Point mutations in a nanobody against UPF0102 protein A2W24_02590

The target is UPF0102 protein A2W24_02590, from the Patescibacteria group.

Target sequence: MKQFNRQTGKKAEALAVAVLREKGYKILEQNWGNKFGEIDIIAQDGKTLVFVEVKAKTGTNLGTPEEMVGQGKLGKVQQMAMRYLEGKDVPCRIDVVAVVLEASGELERLTHYENVY

Starting nanobody, numbered sequentially along the chain: EVQLVESGGGLVQPGGSLRLSCAASGFTFGSAAISWVRQAPGKGLEWIGRILGEEFTSYNPSLKSLVTISRDNSKNTLYLQMNSLRAEDTATYYCAKPKDAGNVKKSVDYLAYWGQGTTVTVSS

Co-folded model of the target and the binder:
């Protein structure tokens, strides 16, 4: 179980990075954080810093990855984003990338939600 | 301007193999999600598969044993290798990409940029 979840999450982050790069984002950090929390991807979209939460699942029997993203988690992402910024006054936003993989590991779908918090 | 141009179609005997090419320009190719789609005469569009980035491929389960998608980033070219071809594989083959890179699915509904197609005929 933990091994499948880690492999799923790692693949989902790689897929999210590929999509963000296609959109022209520059990837600045992956898995940035400390003992209080972690940001999955930090990217640059022009002048805007983008803090990305990646949520993934395999199959359809346990609901959607969107259902796994709560305001509590996004609030923690914002707290970690503020630590990354260190008081700098730059445009920023929080995005979510939702990923559904098939049991085979193939991508079933990916949806990038901009500015979700 | 996004441009996608298919080539490599033609006449092939049943059981044969064929590799189609899709030449791409006007966008960042190496990270793009690009699909192959086909349309048999008198039929609807059938999604074949997709590559996303360098290594993430997905296939229509009914076609998975017959096809392989690959890319050559130095030539900005996507390939569809087809093997063990049957008469039912006669179709016009297209490459296509979504307008929104952040919406990737196993369907044709989100594809916005299309090539003109290349025709494959599988016949004795």
């Amino acid at each position: 179980m933990k091994q499948f979840n880690r492999q799923t999450g790692k693949k989902a982050e790689a897929l999210a990075v590929a999509v963000l790069r296609e959109k022209g984002y520059k990837i600045l950090e992956q898995n940035w954080g400390n003992k209080f929390g972690e940001i999955d991807i930090i990217a640059q979209d022009g002048k805007t810093l983008v803090f990305v939460e990646v949520k993934a699942k395999t199959g359809t029997n346990l609901g959607t990855p969107e259902e796994m993203v709560g305001q509590g988690k996004l609030g923690k992402v914002q707290q970690m984003a503020m630590r990354y910024l260190e008081g700098k006054d730059v445009p920023c936003r929080i995005d979510v990338v939702a990923v559904v993989l098939e049991a085979s590991g193939e991508l079933e779908r990916l949806t990038h939600y901009e500015n979700v918090y | 301007e996004v441009q996608l141009v298919e080539s490599g179609g033609g006449l092939v005997q049943p059981g044969g193999s064929l590799r189609l090419s899709c030449a791409a320009s006007g966008f960042t190719f190496g990270s793009a999600a690009i699909s192959w789609v086909r349309q048999a005469p008198g039929k609807g569009l059938e999604w074949i598969g997709r590559i996303l980035g360098e290594e993430f491929t997905s296939y229509n389960p009914s076609l998975k044993s017959l096809v392989t998608i690959s890319r050559d980033n130095s030539k900005n070219t996507l390939y569809l290798q087809m093997n063990s071809l049957r008469a039912e594989d006669t179709a016009t083959y297209y490459c296509a990409k979504p307008k929104d890179a952040g919406n990737v699915k196993k369907s044709v509904d989100y594809l916005a940029y299309w090539g003109q197609g290349t025709t494959v005929t599988v016949s004795s």

All structures and binding outcomes here are computational predictions, and none comes from an assay.

If Asp100→Thr goes into the binder's CDR3, is the complex more or less stable? Less stable, by prediction. Asp100 forms a salt bridge with the target's Lys23, which neutral threonine cannot do. The mutant has no reliable modelled pose, so blaming the lost charge is an inference. The starting design remains the template, the best design so far, on which each step builds.

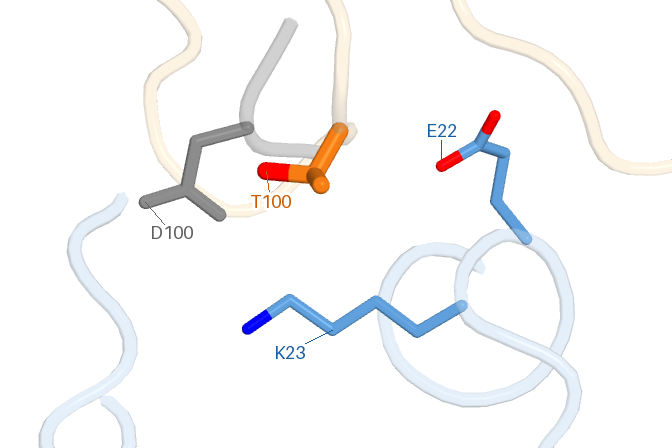
Asp100→Thr beside target Glu22 and Lys23, with the old side chain in gray, the new one in orange and target residues in blue. Only one of the repeated predictions is pictured each time, with dashes for its possible hydrogen bonds; the discussion ignores those that don't recur across predictions.

Does Tyr59→Arg, in CDR2, tend to improve or spoil binding? It is predicted to spoil it. Tyr59 hydrogen-bonds to the target's Glu106 through its backbone, which arginine could also do. That contact doesn't explain the decline, and the mutant's placement is uncertain. Tyrosine stays.

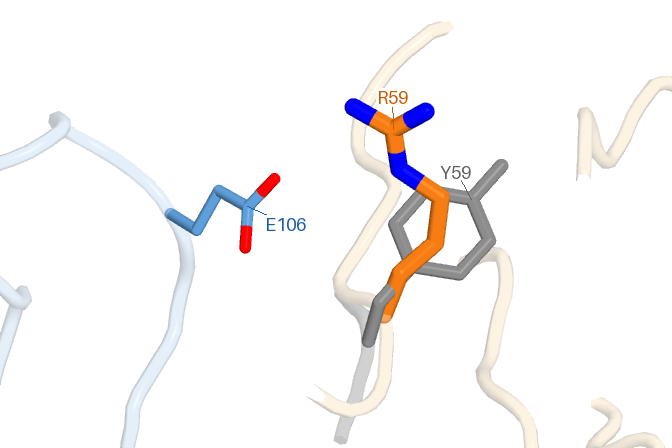
Tyr59→Arg, shown with target Glu106.

Does Ala32→Ser, in CDR1, make this a weaker binder? Yes, it is computed to be weaker. Ala32 rests against the target's Glu22. Serine adds a hydroxyl that may be awkward to accommodate there, though no dependable pose is available to check. The template keeps alanine.

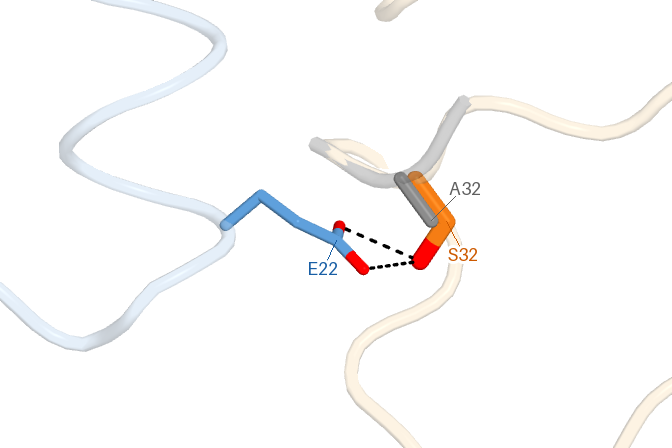
Ala32→Ser next to target Glu22.

If we introduce Arg50→Lys in CDR2, should we expect the binder to improve? No, expect a decline. Arg50 hydrogen-bonds to the backbone of the target's Leu107. Lysine keeps the charge but is shorter and lacks arginine's broad guanidinium group, so charge alone seems insufficient. The mutant cannot be placed with confidence and is set aside.

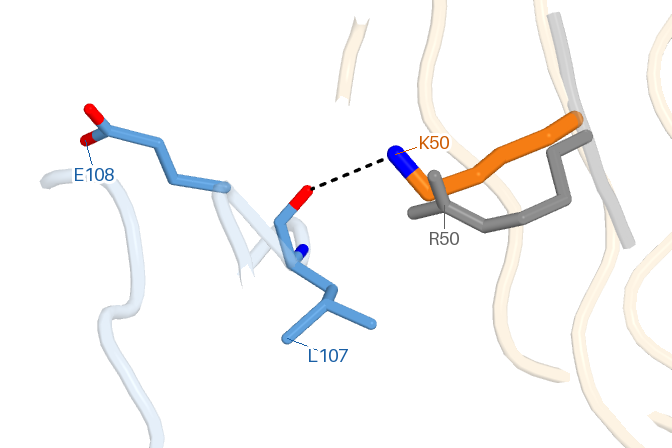
Arg50→Lys with target Leu107 and Glu108.

Does Gly102→Trp, in CDR3, improve complementarity at the interface? No, predicted binding worsens. Gly102 makes a backbone-to-backbone hydrogen bond with His112, on a target strand. So close an approach probably leaves little room for an indole ring. The mutant finds no convincing pose, and glycine is retained.

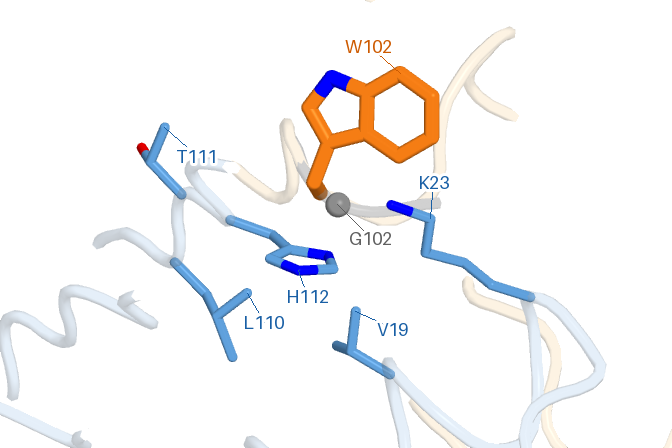
Gly102→Trp among target Val19, Lys23, Leu110, Thr111 and His112.

With Lys105→Gly in CDR3, is the complex more or less stable? Far more stable in the prediction, and this becomes the template. Both residues only graze the target's Glu108 and Arg109, and the contact changes lie elsewhere. The binder's Phe56, Asp100 and Ala101 gain packing against the target's Ala18, Lys23 and Val19, respectively. The binder's Ser31 loses its packing on target Arg21 and Glu22, along with its hydrogen bond to the Glu22 backbone. Glycine's flexibility may let the loop settle into a better overall fit.

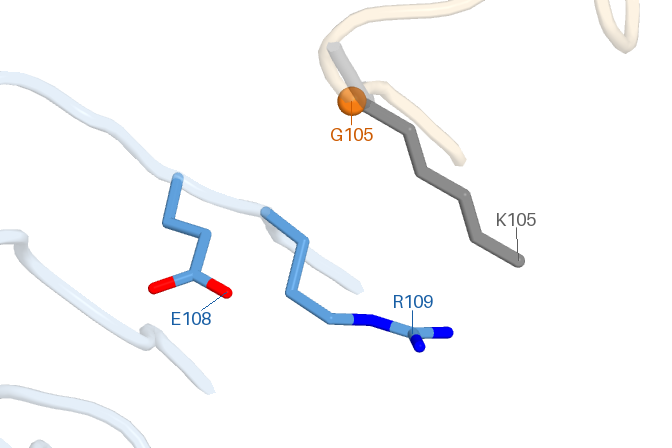
Lys105→Gly near target Glu108 and Arg109.

Is Asp100→Arg likely to improve or spoil binding? It is predicted to spoil it badly. In this template Asp100 lies against the target's Lys23. Arginine would put a long, positive side chain beside another positive charge, so repulsion is plausible, although the mutant's pose is unresolved. Aspartate stays.

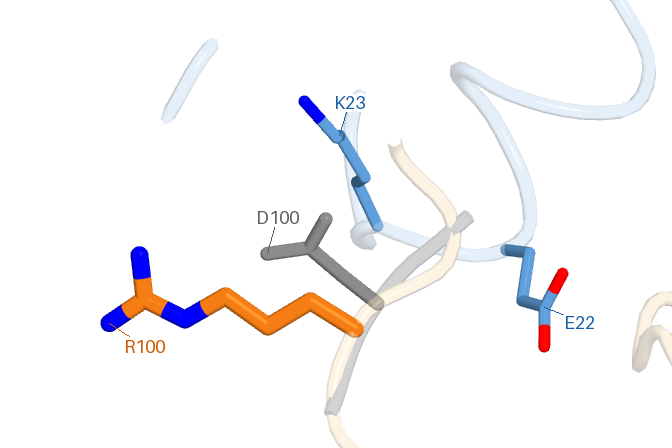
Asp100→Arg with target Glu22 and Lys23.

Does Ser31→Glu, in CDR1, weaken the binder? No, it is predicted to strengthen it, and the mutation is carried forward. Ser31 now only brushes the target's Ala18, Arg21 and Glu22, whereas the longer glutamate packs against Arg21. Their opposite charges may help, though no salt bridge is modelled. The gain comes despite the binder's Leu52 losing its packing on target Val19.

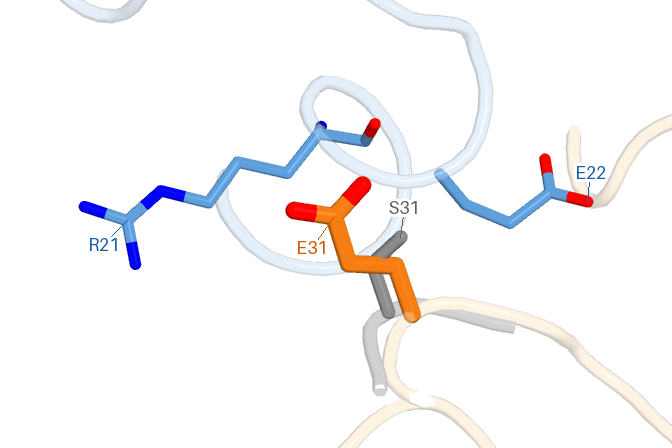
Ser31→Glu beside target Arg21 and Glu22.

If we try Asp100→Thr on this newer template, should we expect improvement? No, expect a steep decline. Asp100 still sits against the target's Lys23, and the threonine variant again has no trustworthy pose. With both neutral and positive replacements faring worse, a negative charge seems to suit this spot. The template is unchanged.

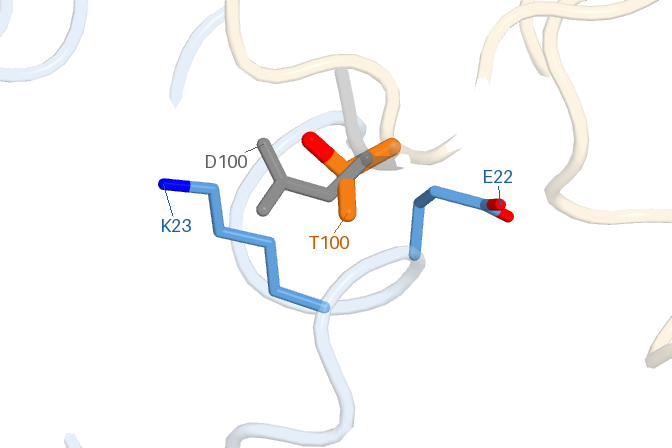
Asp100→Thr, drawn with target Glu22 and Lys23.

Does Gly102→Leu give a more complementary interface? No, computed binding is much worse, and glycine stays. The template holds the backbone hydrogen bond to the target's His112, while the mutant cannot be reliably positioned. Leucine is smaller than tryptophan yet also unfavorable, suggesting that this position has little space for a side chain or needs glycine's backbone freedom.

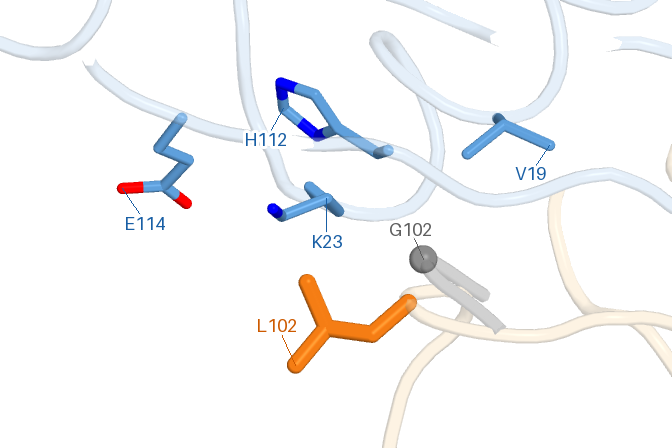
Gly102→Leu among target Val19, Lys23, His112 and Glu114.

Would Ala101→Tyr, in CDR3, leave the complex more or less stable? Much less stable, as modelled. Ala101 nestles against the target's Val19 and Glu22, and its backbone hydrogen-bonds to Glu22. An aromatic ring probably overfills a space suited to a methyl group, though the mutant's geometry is uncertain. Alanine is kept.

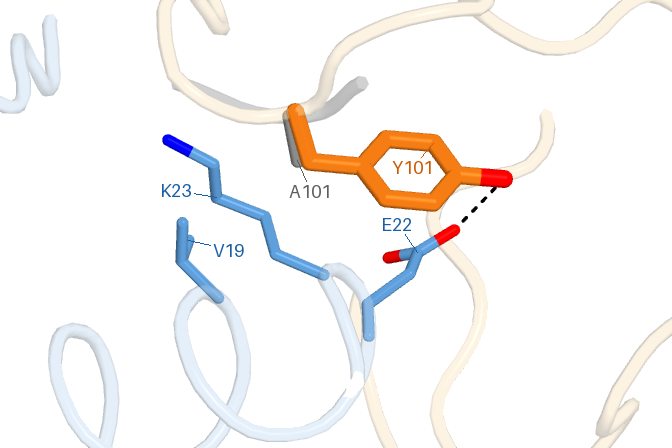
Ala101→Tyr with target Val19, Glu22 and Lys23.

Does Phe56→Val, in CDR2, tend to help or harm binding? It is predicted to harm it greatly. The phenylalanine ring spreads across Lys11, Ala14, Leu15 and Ala18 on the target's helix. Valine makes no consistent target contact, presumably because it is too short, and the binder's Ser58 also stops packing against target Glu106. The template keeps its ring.

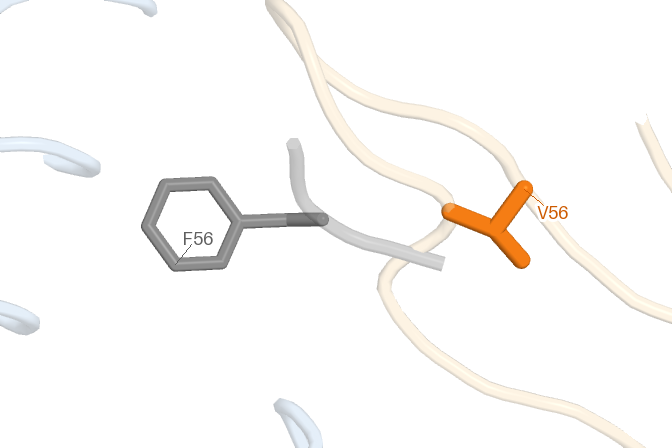
Phe56→Val, with the old binder laid onto the new pose and no target residue close enough to draw.

Does Arg50→Trp make the binder weaker? Yes, in the prediction, so arginine stays. By this step Arg50 hardly reaches the target's Leu107, while tryptophan packs against it. The binder's Leu52 also gains packing on target Glu22, and its Lys106 gains a backbone hydrogen bond with target Glu108. However, the binder's Ser58 and Val104 lose their packing on target Glu106 and Leu110, respectively. The bulky ring may displace contacts worth more than those it adds.

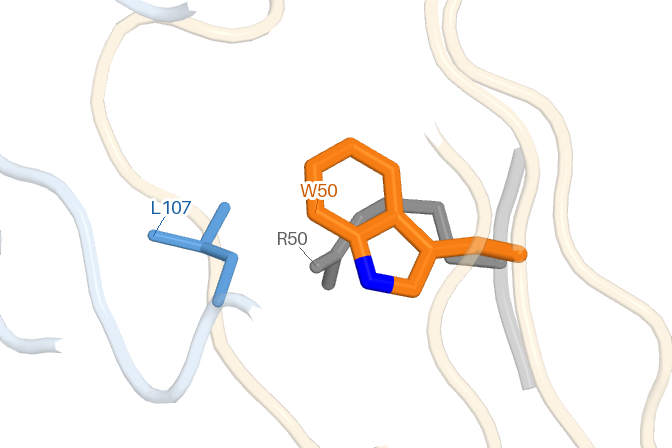
Arg50→Trp next to target Leu107.

Should we expect Leu52→Tyr, in CDR2, to improve the binder? No, expect a decline. Leu52 only skims the target's Leu15, Ala18 and Val19, while tyrosine presses against target Leu15, Val19 and Leu107. The binder's Arg50 regains its hydrogen bond to target Leu107, and its Asp100 trades packing for a salt bridge with target Lys23. Meanwhile, the binder's Phe56 and Ser58 lose packing on target Ala18 and Glu106, respectively. Filling this gap may unsettle the neighbors, and the mutation is dropped.

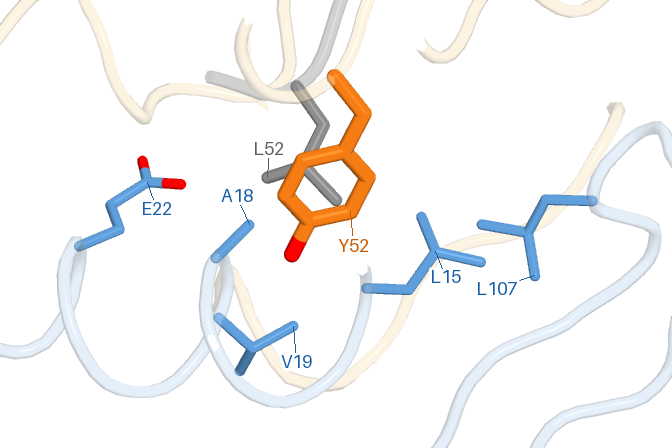
Leu52→Tyr among target Leu15, Ala18, Val19, Glu22 and Leu107.

Does Ser58→Tyr, also in CDR2, improve the fit to the target? No, predicted binding worsens sharply. Ser58 tucks against the target's Glu106 and hydrogen-bonds to the backbone of target Leu107. Tyrosine carries its hydroxyl much farther out and probably cannot reproduce that arrangement. No clear pose emerges, and serine remains.

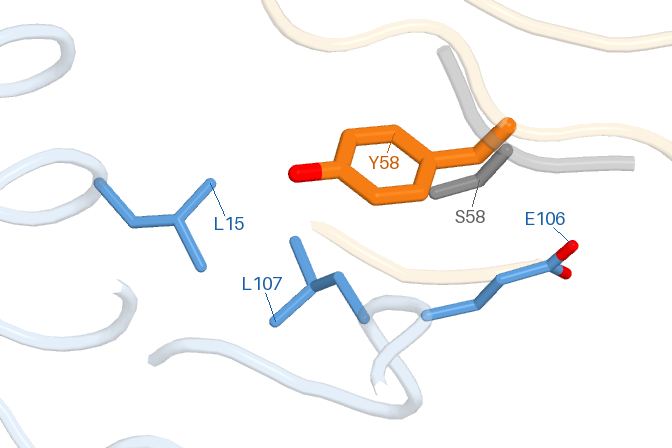
Ser58→Tyr with target Leu15, Glu106 and Leu107.

If Val104→Leu goes into CDR3, is the complex more or less stable? It is computed to be more stable, and becomes the template. Both residues make a backbone hydrogen bond with the target's Leu110, but valine packs against that same residue, whereas leucine packs against target Leu107. The extra reach may give a better hydrophobic fit while preserving the backbone pairing.

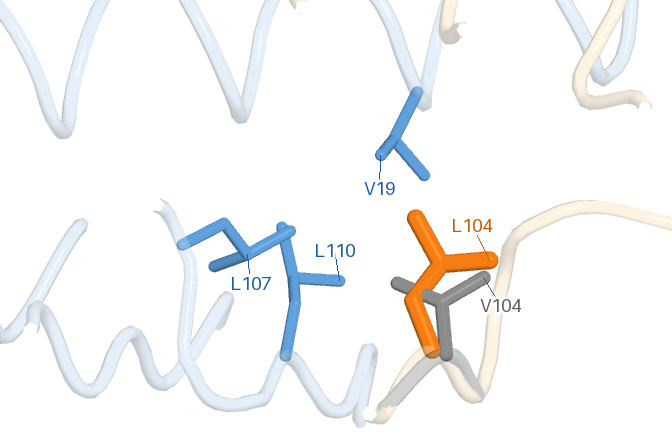
Val104→Leu beside target Val19, Leu107 and Leu110.

Does Tyr59→Pro tend to improve or spoil binding? It is predicted to spoil it severely, so tyrosine stays. Either residue makes only glancing contact with the target's Glu106. With proline, though, the binder's Lys64 and Lys106 both lose their salt bridges to that glutamate, while Lys106 gains packing on target Glu108. Proline's constrained backbone may shift this part of the interface. Since arginine also fares worse here, tyrosine may help support the local structure.

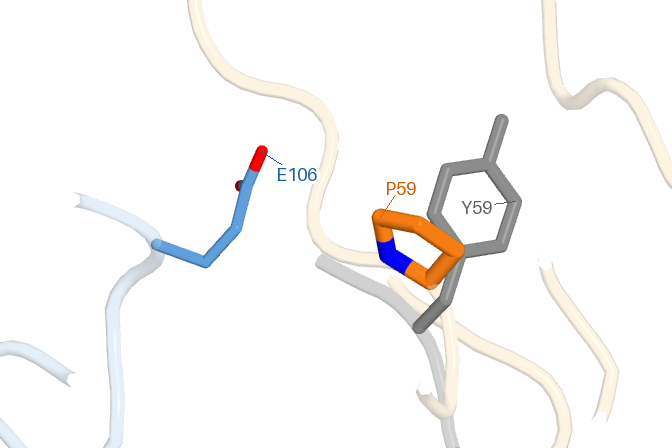
Tyr59→Pro near target Glu106.

The best design of the series combines Ser31→Glu, Val104→Leu and Lys105→Gly. It is predicted to bind far better than the start, with a confidently modelled interface.

Final sequence: EVQLVESGGGLVQPGGSLRLSCAASGFTFGEAAISWVRQAPGKGLEWIGRILGEEFTSYNPSLKSLVTISRDNSKNTLYLQMNSLRAEDTATYYCAKPKDAGNLGKSVDYLAYWGQGTTVTVSS

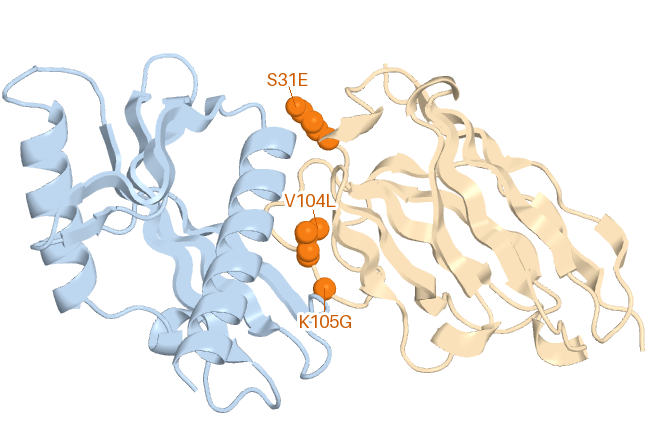
The whole final complex, with the target in pale blue, the binder in pale orange and the side chains that differ from the start as orange spheres.

The predictions favor a binder that covers the target's helix and pairs with its nearby strand. Against the helix, they favor an aromatic ring at binder position 56, leucine over tyrosine at 52, a small alanine at 101, and acidic residues at 31 and 100, facing target Arg21 and Lys23. Along the strand, they favor binder Gly102 and Leu104, which make backbone hydrogen bonds to target His112 and Leu110, followed by glycine at 105.

Modelled salt bridges complete the interface, although the lysines involved are never mutated here. The binder's Lys97 pairs with target Glu22, its framework Lys64 with target Glu106, and its Lys106 with target Glu102 and Glu106.

Elsewhere on the binder, the predictions favor keeping Ala32, Arg50, Ser58 and Tyr59. They argue against removing the charge at 100, shrinking the side chain at 56, or putting bulky replacements at 50, 52, 58, 101 and 102, even where the larger residue makes new contacts of its own.